The target is leukocyte cell-derived chemotaxin-2 from Clupeocephala.

Target sequence: MFGQLCSGNSSNRRRTSDSWGQGKYGAGRQERTHQGLDIVCNDGATVYAPFNVKLNGKVIVYTDPKKAAINEGINLSGEGLCFKLFYVKPDKYSGEVKKGQRIGTMLPMQSVYPGITSHIHVQMCDKSDPTKFF

Starting binder: MTAQEKKAIAFMKKSKMFRSKSDEELLKLFKKLVSEKDAKALYSALEAGDSRAARRVISEAFTPQ

Computed backbone of the complex, before any changes:
């Protein structure tokens, strides 16, 4: 069960729907489907460890320089799970973080996708549905 | 708005994500989110009738993860 990921969102509320799409796993993404689950997180908010985690290096989300402001995340493992958080600038890229402690900062998603519901994208390493862990 | 931009906007409007947006709004988003290199790739794909390549460029530029 994932603990609180984002300051200001104690229940891990999910992104539902906005002009840019839906936050649920499996939602349409033009030529593909959504490979993760979106958890509401305001730009600049603090991101927390959902349980004790090991930090397994940086995630690069996009090759497009137009996305540079939100082009980061972190690979994580913990509780037998392997997963990634997109749109998070971690304080460090290796080592361990205990449940409820700060991992980093939510990146400014509004600067790239005006009007989107700002969120963390949670993706399992095998791209399976993360919903059952929330 | 150039002829190439008009073609790109018309192509984008085939998608549900963009269908409800005005041409002006879409052009603004296009200029914001599509690099000059990717715009050239899109225009080439559209000229060649390669809809799959065109959709891929649009998807990578606009679709959130």
């Amino acid at each position: 069960m994932f603990g609180q990921l984002c300051s200001g969102n104690s229940s891990n509320r999910r992104r539902t729907s906005d002009s840019w799409g839906q936050g649920k796993y499996g939602a349409g993404r033009q030529e593909r489907t959504h490979q993760g689950l979106d958890i509401v997180c305001n730009d600049g908010a603090t991101v927390y460890a959902p349980f004790n985690v090991k930090l397994n290096g940086k995630v690069i989300v996009y090759t497009d320089p137009k996305k540079a402001a939100i082009n980061e995340g972190i690979n994580l493992s913990g509780e037998g799970l392997c997963f990634k958080l997109f749109y998070v600038k971690p304080d460090k890229y290796s080592g361990e973080v205990k449940k409820g402690q700060r991992i980093g900062t939510m990146l400014p998603m509004q600067s790239v996708y005006p009007g989107i519901t700002s969120h963390i994208h949670v993706q399992m390493c095998d791209k399976s549905d993360p919903t059952k862990f929330f | 708005m150039t002829a190439q931009e008009k073609k790109a906007i018309a192509f984008m409007k085939k998608s549900k994500m963009f269908r409800s947006k005005s041409d002006e709004e879409l052009l603004k988003l296009f200029k914001k989110l599509v690099s000059e290199k990717d715009a050239k790739a899109l225009y080439s794909a559209l000229e060649a009738g390669d809809s799959r390549a065109a959709r891929r460029v649009i998807s990578e530029a606009f679709t959130p993860q």

All structures and binding effects described here are computed, not measured.

## Round 1: R52→K

The binder's R52, in helix 4, makes no lasting contact with the target. With lysine there, predicted affinity is essentially unchanged. K52 also finds no steady partner, so this conservative swap probably matters little to the interface. The starting design remains the running best.

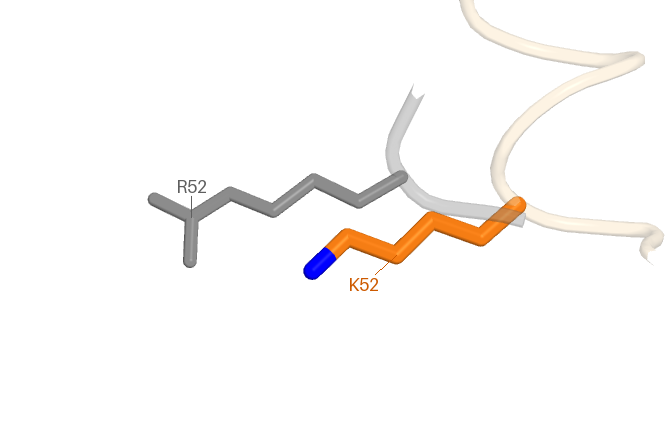
R52→K, with the old side chain gray and the new one orange; target residues, blue in these close-ups, are too distant to appear here. These views use one predicted model apiece and draw its polar contacts as dashes; the text goes by what most predictions agree on, which may be fewer bonds.

## Round 2: P64→R/Q65→L

These residues end the binder's C-terminal tail. P64 packs against the target's W20, Y113 and I116, and its backbone hydrogen-bonds to R29 and R32. Q65 lies against the target's V61, Y62, F86 and Y87, with backbone hydrogen bonds to H34 and Y87.

Predicted affinity is far lower, and the binder can no longer be placed reliably. The tail looks like an anchor, though neither substitution can be singled out. Both are dropped.

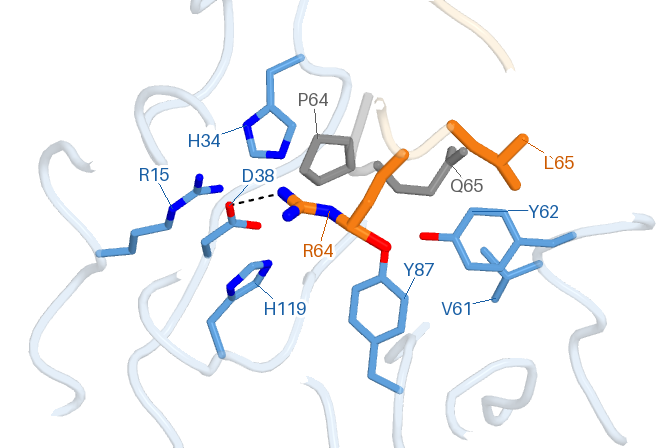
P64→R/Q65→L, shown with target residues including H34, V61, Y62 and Y87.

## Round 3: L33→M

L33, in binder helix 2, rests on the target's V112. Methionine gives a higher predicted affinity and is kept. M33 packs against the target's W20 and Y113 instead, and the binder's T63 gains a backbone hydrogen bond to Y113. A flexible, unbranched, sulfur-containing side chain probably fits these aromatic rings better than leucine can.

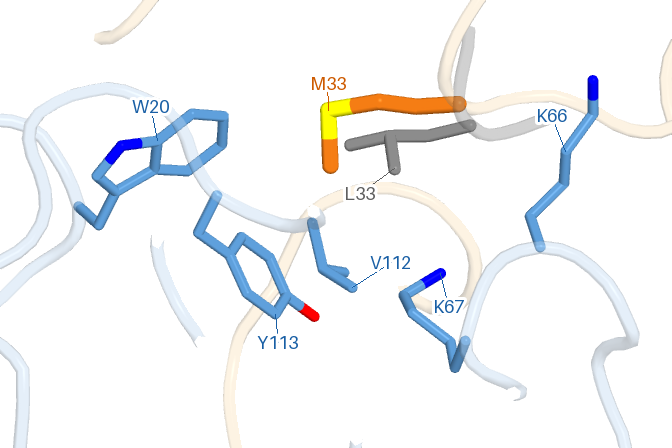
L33→M near the target's W20, V112 and Y113.

## Round 4: T63→R

In the tail, T63 packs on the target's R29 and Q30 and makes that backbone bond to Y113. Predicted affinity is lower with arginine, so threonine stays. R63 keeps the bond but sits close to the target's R32, while the binder's P64 loses both backbone hydrogen bonds. Repulsion between the arginines probably disturbs the tail, outweighing a new salt bridge from binder E60 to target R32.

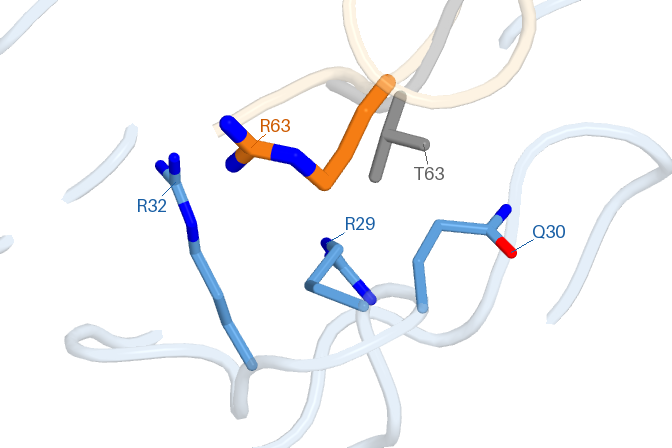
T63→R beside the target's R29, Q30 and R32.

## Round 5: D38→R

The binder's D38, in helix 3, sits near the target's D64, putting two negative charges together. Reversing the charge yields higher predicted affinity. R38 forms a salt bridge with D64, so the gain likely comes from turning repulsion into attraction. It joins M33 in the running best.

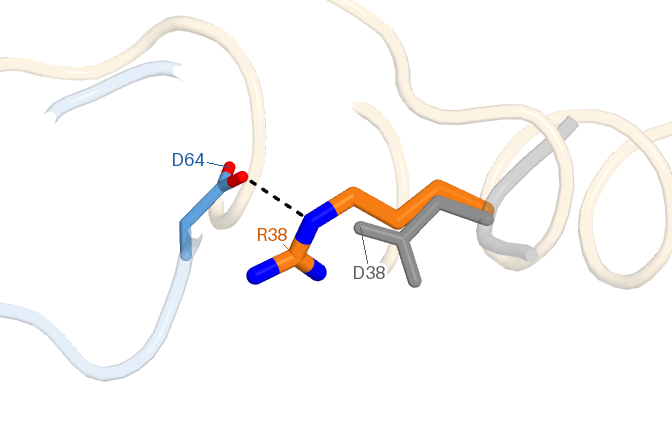
D38→R with the target's D64.

## Round 6: S15→K/K32→L

S15, in a binder loop, has no stable target contact. K32, in helix 2, packs on the target's P114 and hydrogen-bonds to K66 and the backbone of S111.

The pair's predicted affinity is higher, and both carry forward. K15 reaches a hydrogen bond with the target's Q30, while L32 gives up lysine's hydrogen bonds but still packs on P114. Either the new polar contact or a more hydrophobic partner for the proline could be responsible.

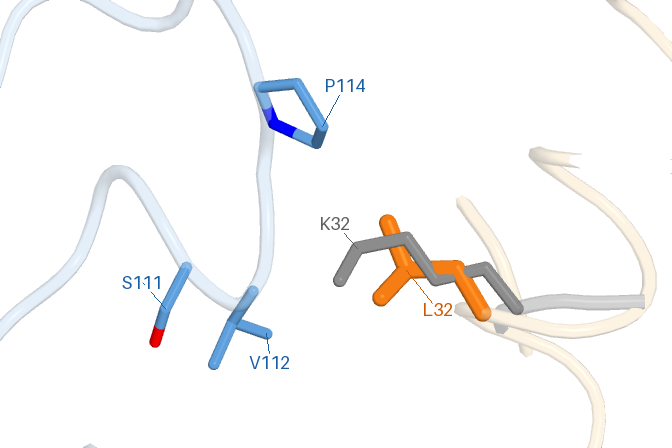
K32→L near the target's S111, V112 and P114.

## Round 7: R38→E

The binder's R38 holds the salt bridge to the target's D64. With glutamate, predicted affinity is much lower and no trustworthy binding arrangement emerges. The likely cause is losing the bridge and putting negative charge back beside D64. Arginine is retained.

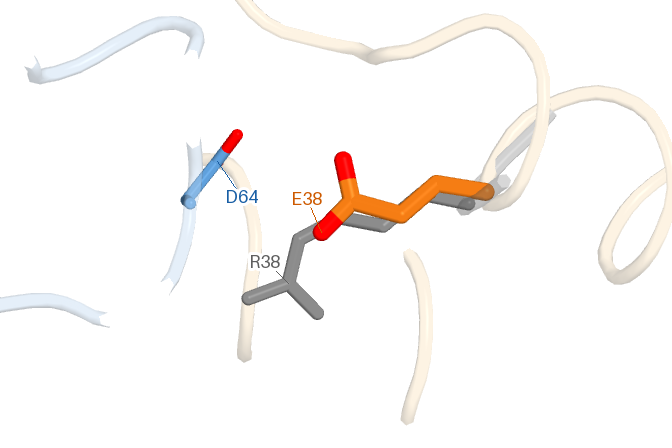
R38→E with the target's D64.

## Round 8: L32→A/R38→Y

The binder's L32 packs on the target's P114, and R38 pairs with D64. Replacing both leaves predicted affinity far lower. A32 only grazes the target's K66, and Y38 lies against D64 without a charge to offer. Extra backbone hydrogen bonds from the binder's Q65 do not compensate. Either lost contact could explain the drop, and the running best stands.

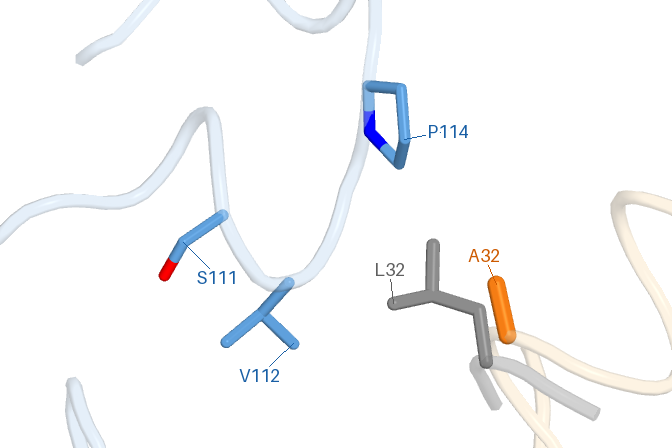
L32→A near the target's S111, V112 and P114.

## Round 9: M33→Q

The binder's M33 contacts the target's W20 and Y113. Glutamine has a similar length, and its predicted affinity is much lower. Q33 still touches Y113 and hydrogen-bonds to the target's K67 and V112 backbone, but it loses W20, and binder K15 loses its bond to target Q30. A polar amide seems a poor replacement for nonpolar packing here, so methionine remains.

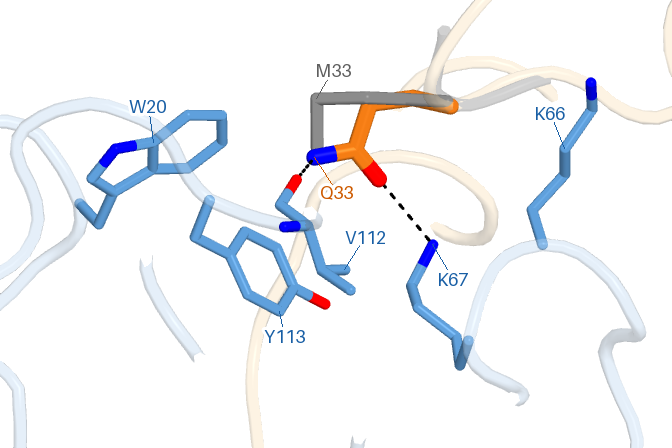
M33→Q among the target's W20, K67, V112 and Y113.

## Round 10: A39→K

A39, in binder helix 3, has no persistent target contact. Predicted affinity is higher with lysine, which enters the running best. K39 has no persistent contact either, so the contacts do not explain the gain. Longer-range electrostatics or an effect on the helix is possible, but speculative.

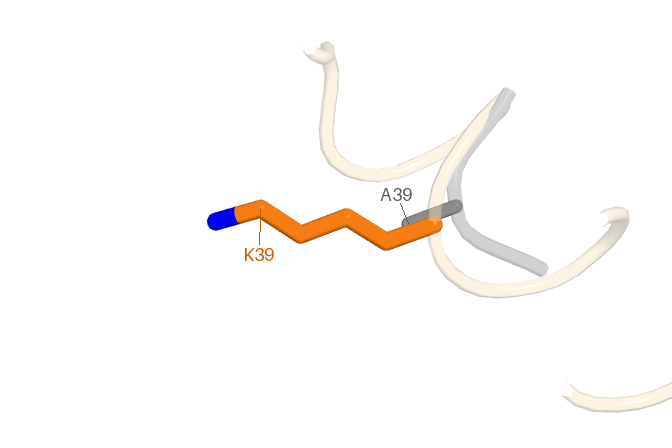
A39→K, with no target residue near enough to draw.

## Round 11: V34→F

V34, in the binder loop after helix 2, only brushes the target's K66. Phenylalanine makes predicted affinity far lower and is discarded. F34 gets no closer to K66, and the binder's P64 loses its packing on the target's W20. The bulky ring may shift the binder's fold or seating, although the contacts say little about why the drop is so large.

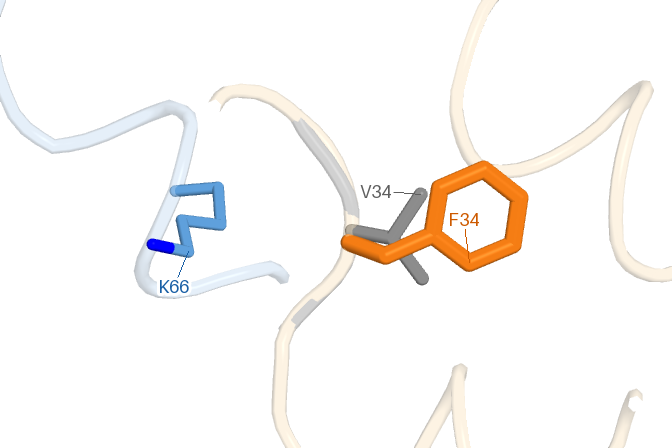
V34→F near the target's K66.

## Round 12: L32→S

This time the binder's L32, which leans on the target's P114, changes alone. The result is lower predicted affinity. S32 loses P114 and makes only glancing contact with the target's K66. Serine is probably too small and polar to fill this spot, so leucine stays.

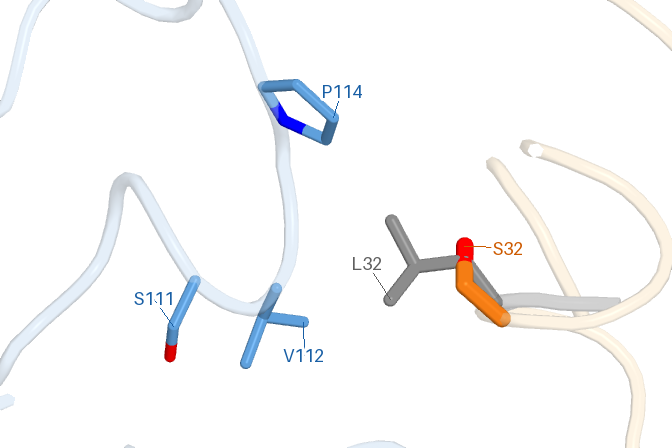
L32→S near the target's S111, V112 and P114.

## Round 13: P64→I

In the running best, P64 packs on the target's W20, Y113 and I116, with a backbone hydrogen bond to R32. Predicted affinity comes out lower with isoleucine. I64 keeps Y113 and I116 and adds the target's Y87 and M109, but it leaves W20, and its backbone bond moves to R29. Proline's rigidity and fit against tryptophan may be worth more than the added packing, and it is retained.

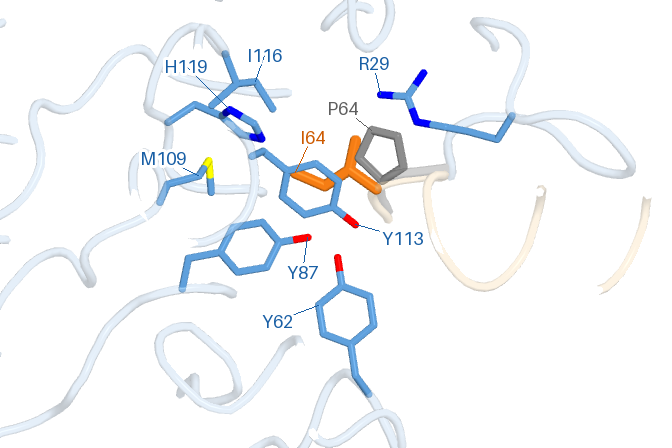
P64→I among target residues including R29, Y87, M109, Y113 and I116.

## Round 14: L32→F

An aromatic ring now replaces the binder leucine that contacts the target's P114. Predicted affinity is lower, leaving the running best unchanged. F32 still packs on P114 and adds a backbone hydrogen bond to the target's K66, but the binder's L29 loses its own P114 contact. The larger ring may displace this neighbor.

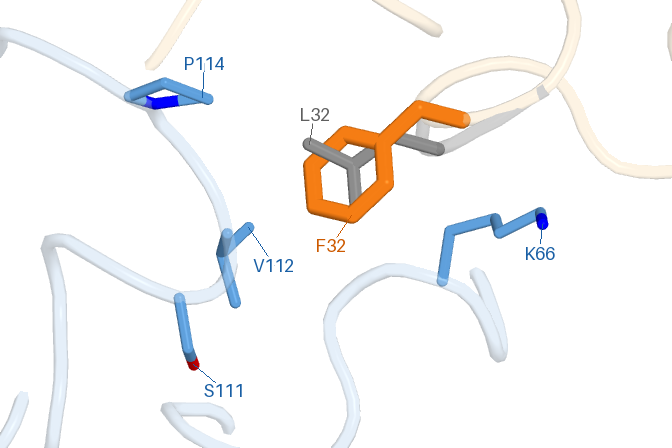
L32→F with the target's K66, S111, V112 and P114.

## Round 15: Q65→W

The binder's terminal Q65 now packs on the target's V61, Y62 and F86, and its backbone hydrogen-bonds to R29. Tryptophan's predicted affinity is lower, so glutamine stays. W65 keeps all these contacts and adds packing on the target's R32, so they offer no clear explanation. The indole may simply fit less comfortably.

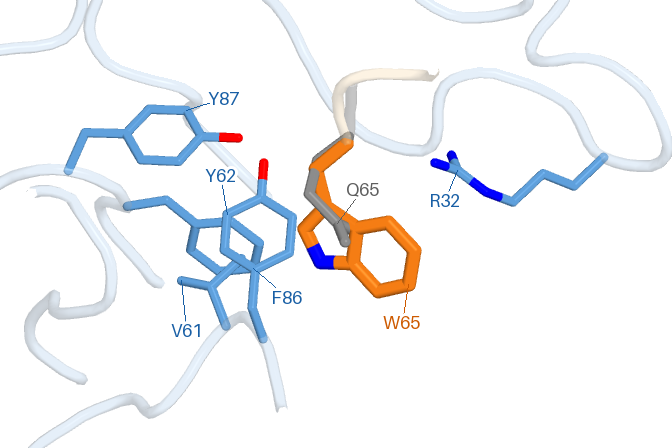
Q65→W among the target's R32, V61, Y62, F86 and Y87.

## Round 16: L32→I

The binder's L32, on the target's P114, is swapped for its isomer. With isoleucine, predicted affinity is lower. I32 merely skims the target's K66, S111, V112 and P114, and the binder's P64 loses contact with target I116. Branching nearer the backbone probably prevents leucine's close fit, so the substitution is not kept.

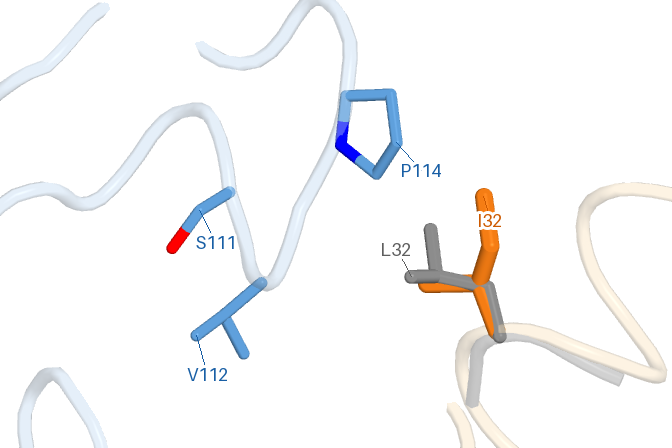
L32→I near the target's S111, V112 and P114.

## The overall best

The best design is the one from round 10, carrying S15→K/K32→L/L33→M/D38→R/A39→K. Its predicted affinity is far higher than the starting design's, and its interface is modelled with confidence.

Final binder: MTAQEKKAIAFMKKKKMFRSKSDEELLKLFKLMVSEKRKKALYSALEAGDSRAARRVISEAFTPQ

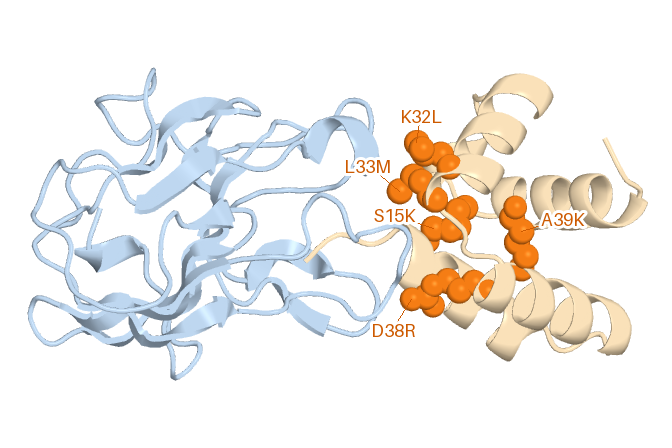
The final complex, with the target pale blue, the binder pale orange and side chains that differ from the start as orange spheres.

## What this target wants

The predictions favor nonpolar, well-fitting side chains around the target's W20, Y113 and P114. Binder M17, M33, F62 and P64 gather on W20, with M33 and P64 also touching Y113. Methionine at 33 outperforms both leucine and glutamine. Against P114, shape seems to matter as much as hydrophobicity: leucine at 32 fares better than serine, phenylalanine or isoleucine.

They also favor a positive residue at binder position 38, opposite the target's D64, and the original T63, P64 and Q65 tail, which combines packing with backbone hydrogen bonds. Lysine at 39 helps for unclear reasons, while K15, which reaches the target's Q30, was never tested alone.

The modelled results argue against an acid at binder position 38, an arginine at 63 beside the target's R32, and bulky aromatics at 34 or 65. Extra contacts alone are not enough, since several variants add them and still have lower predicted affinity.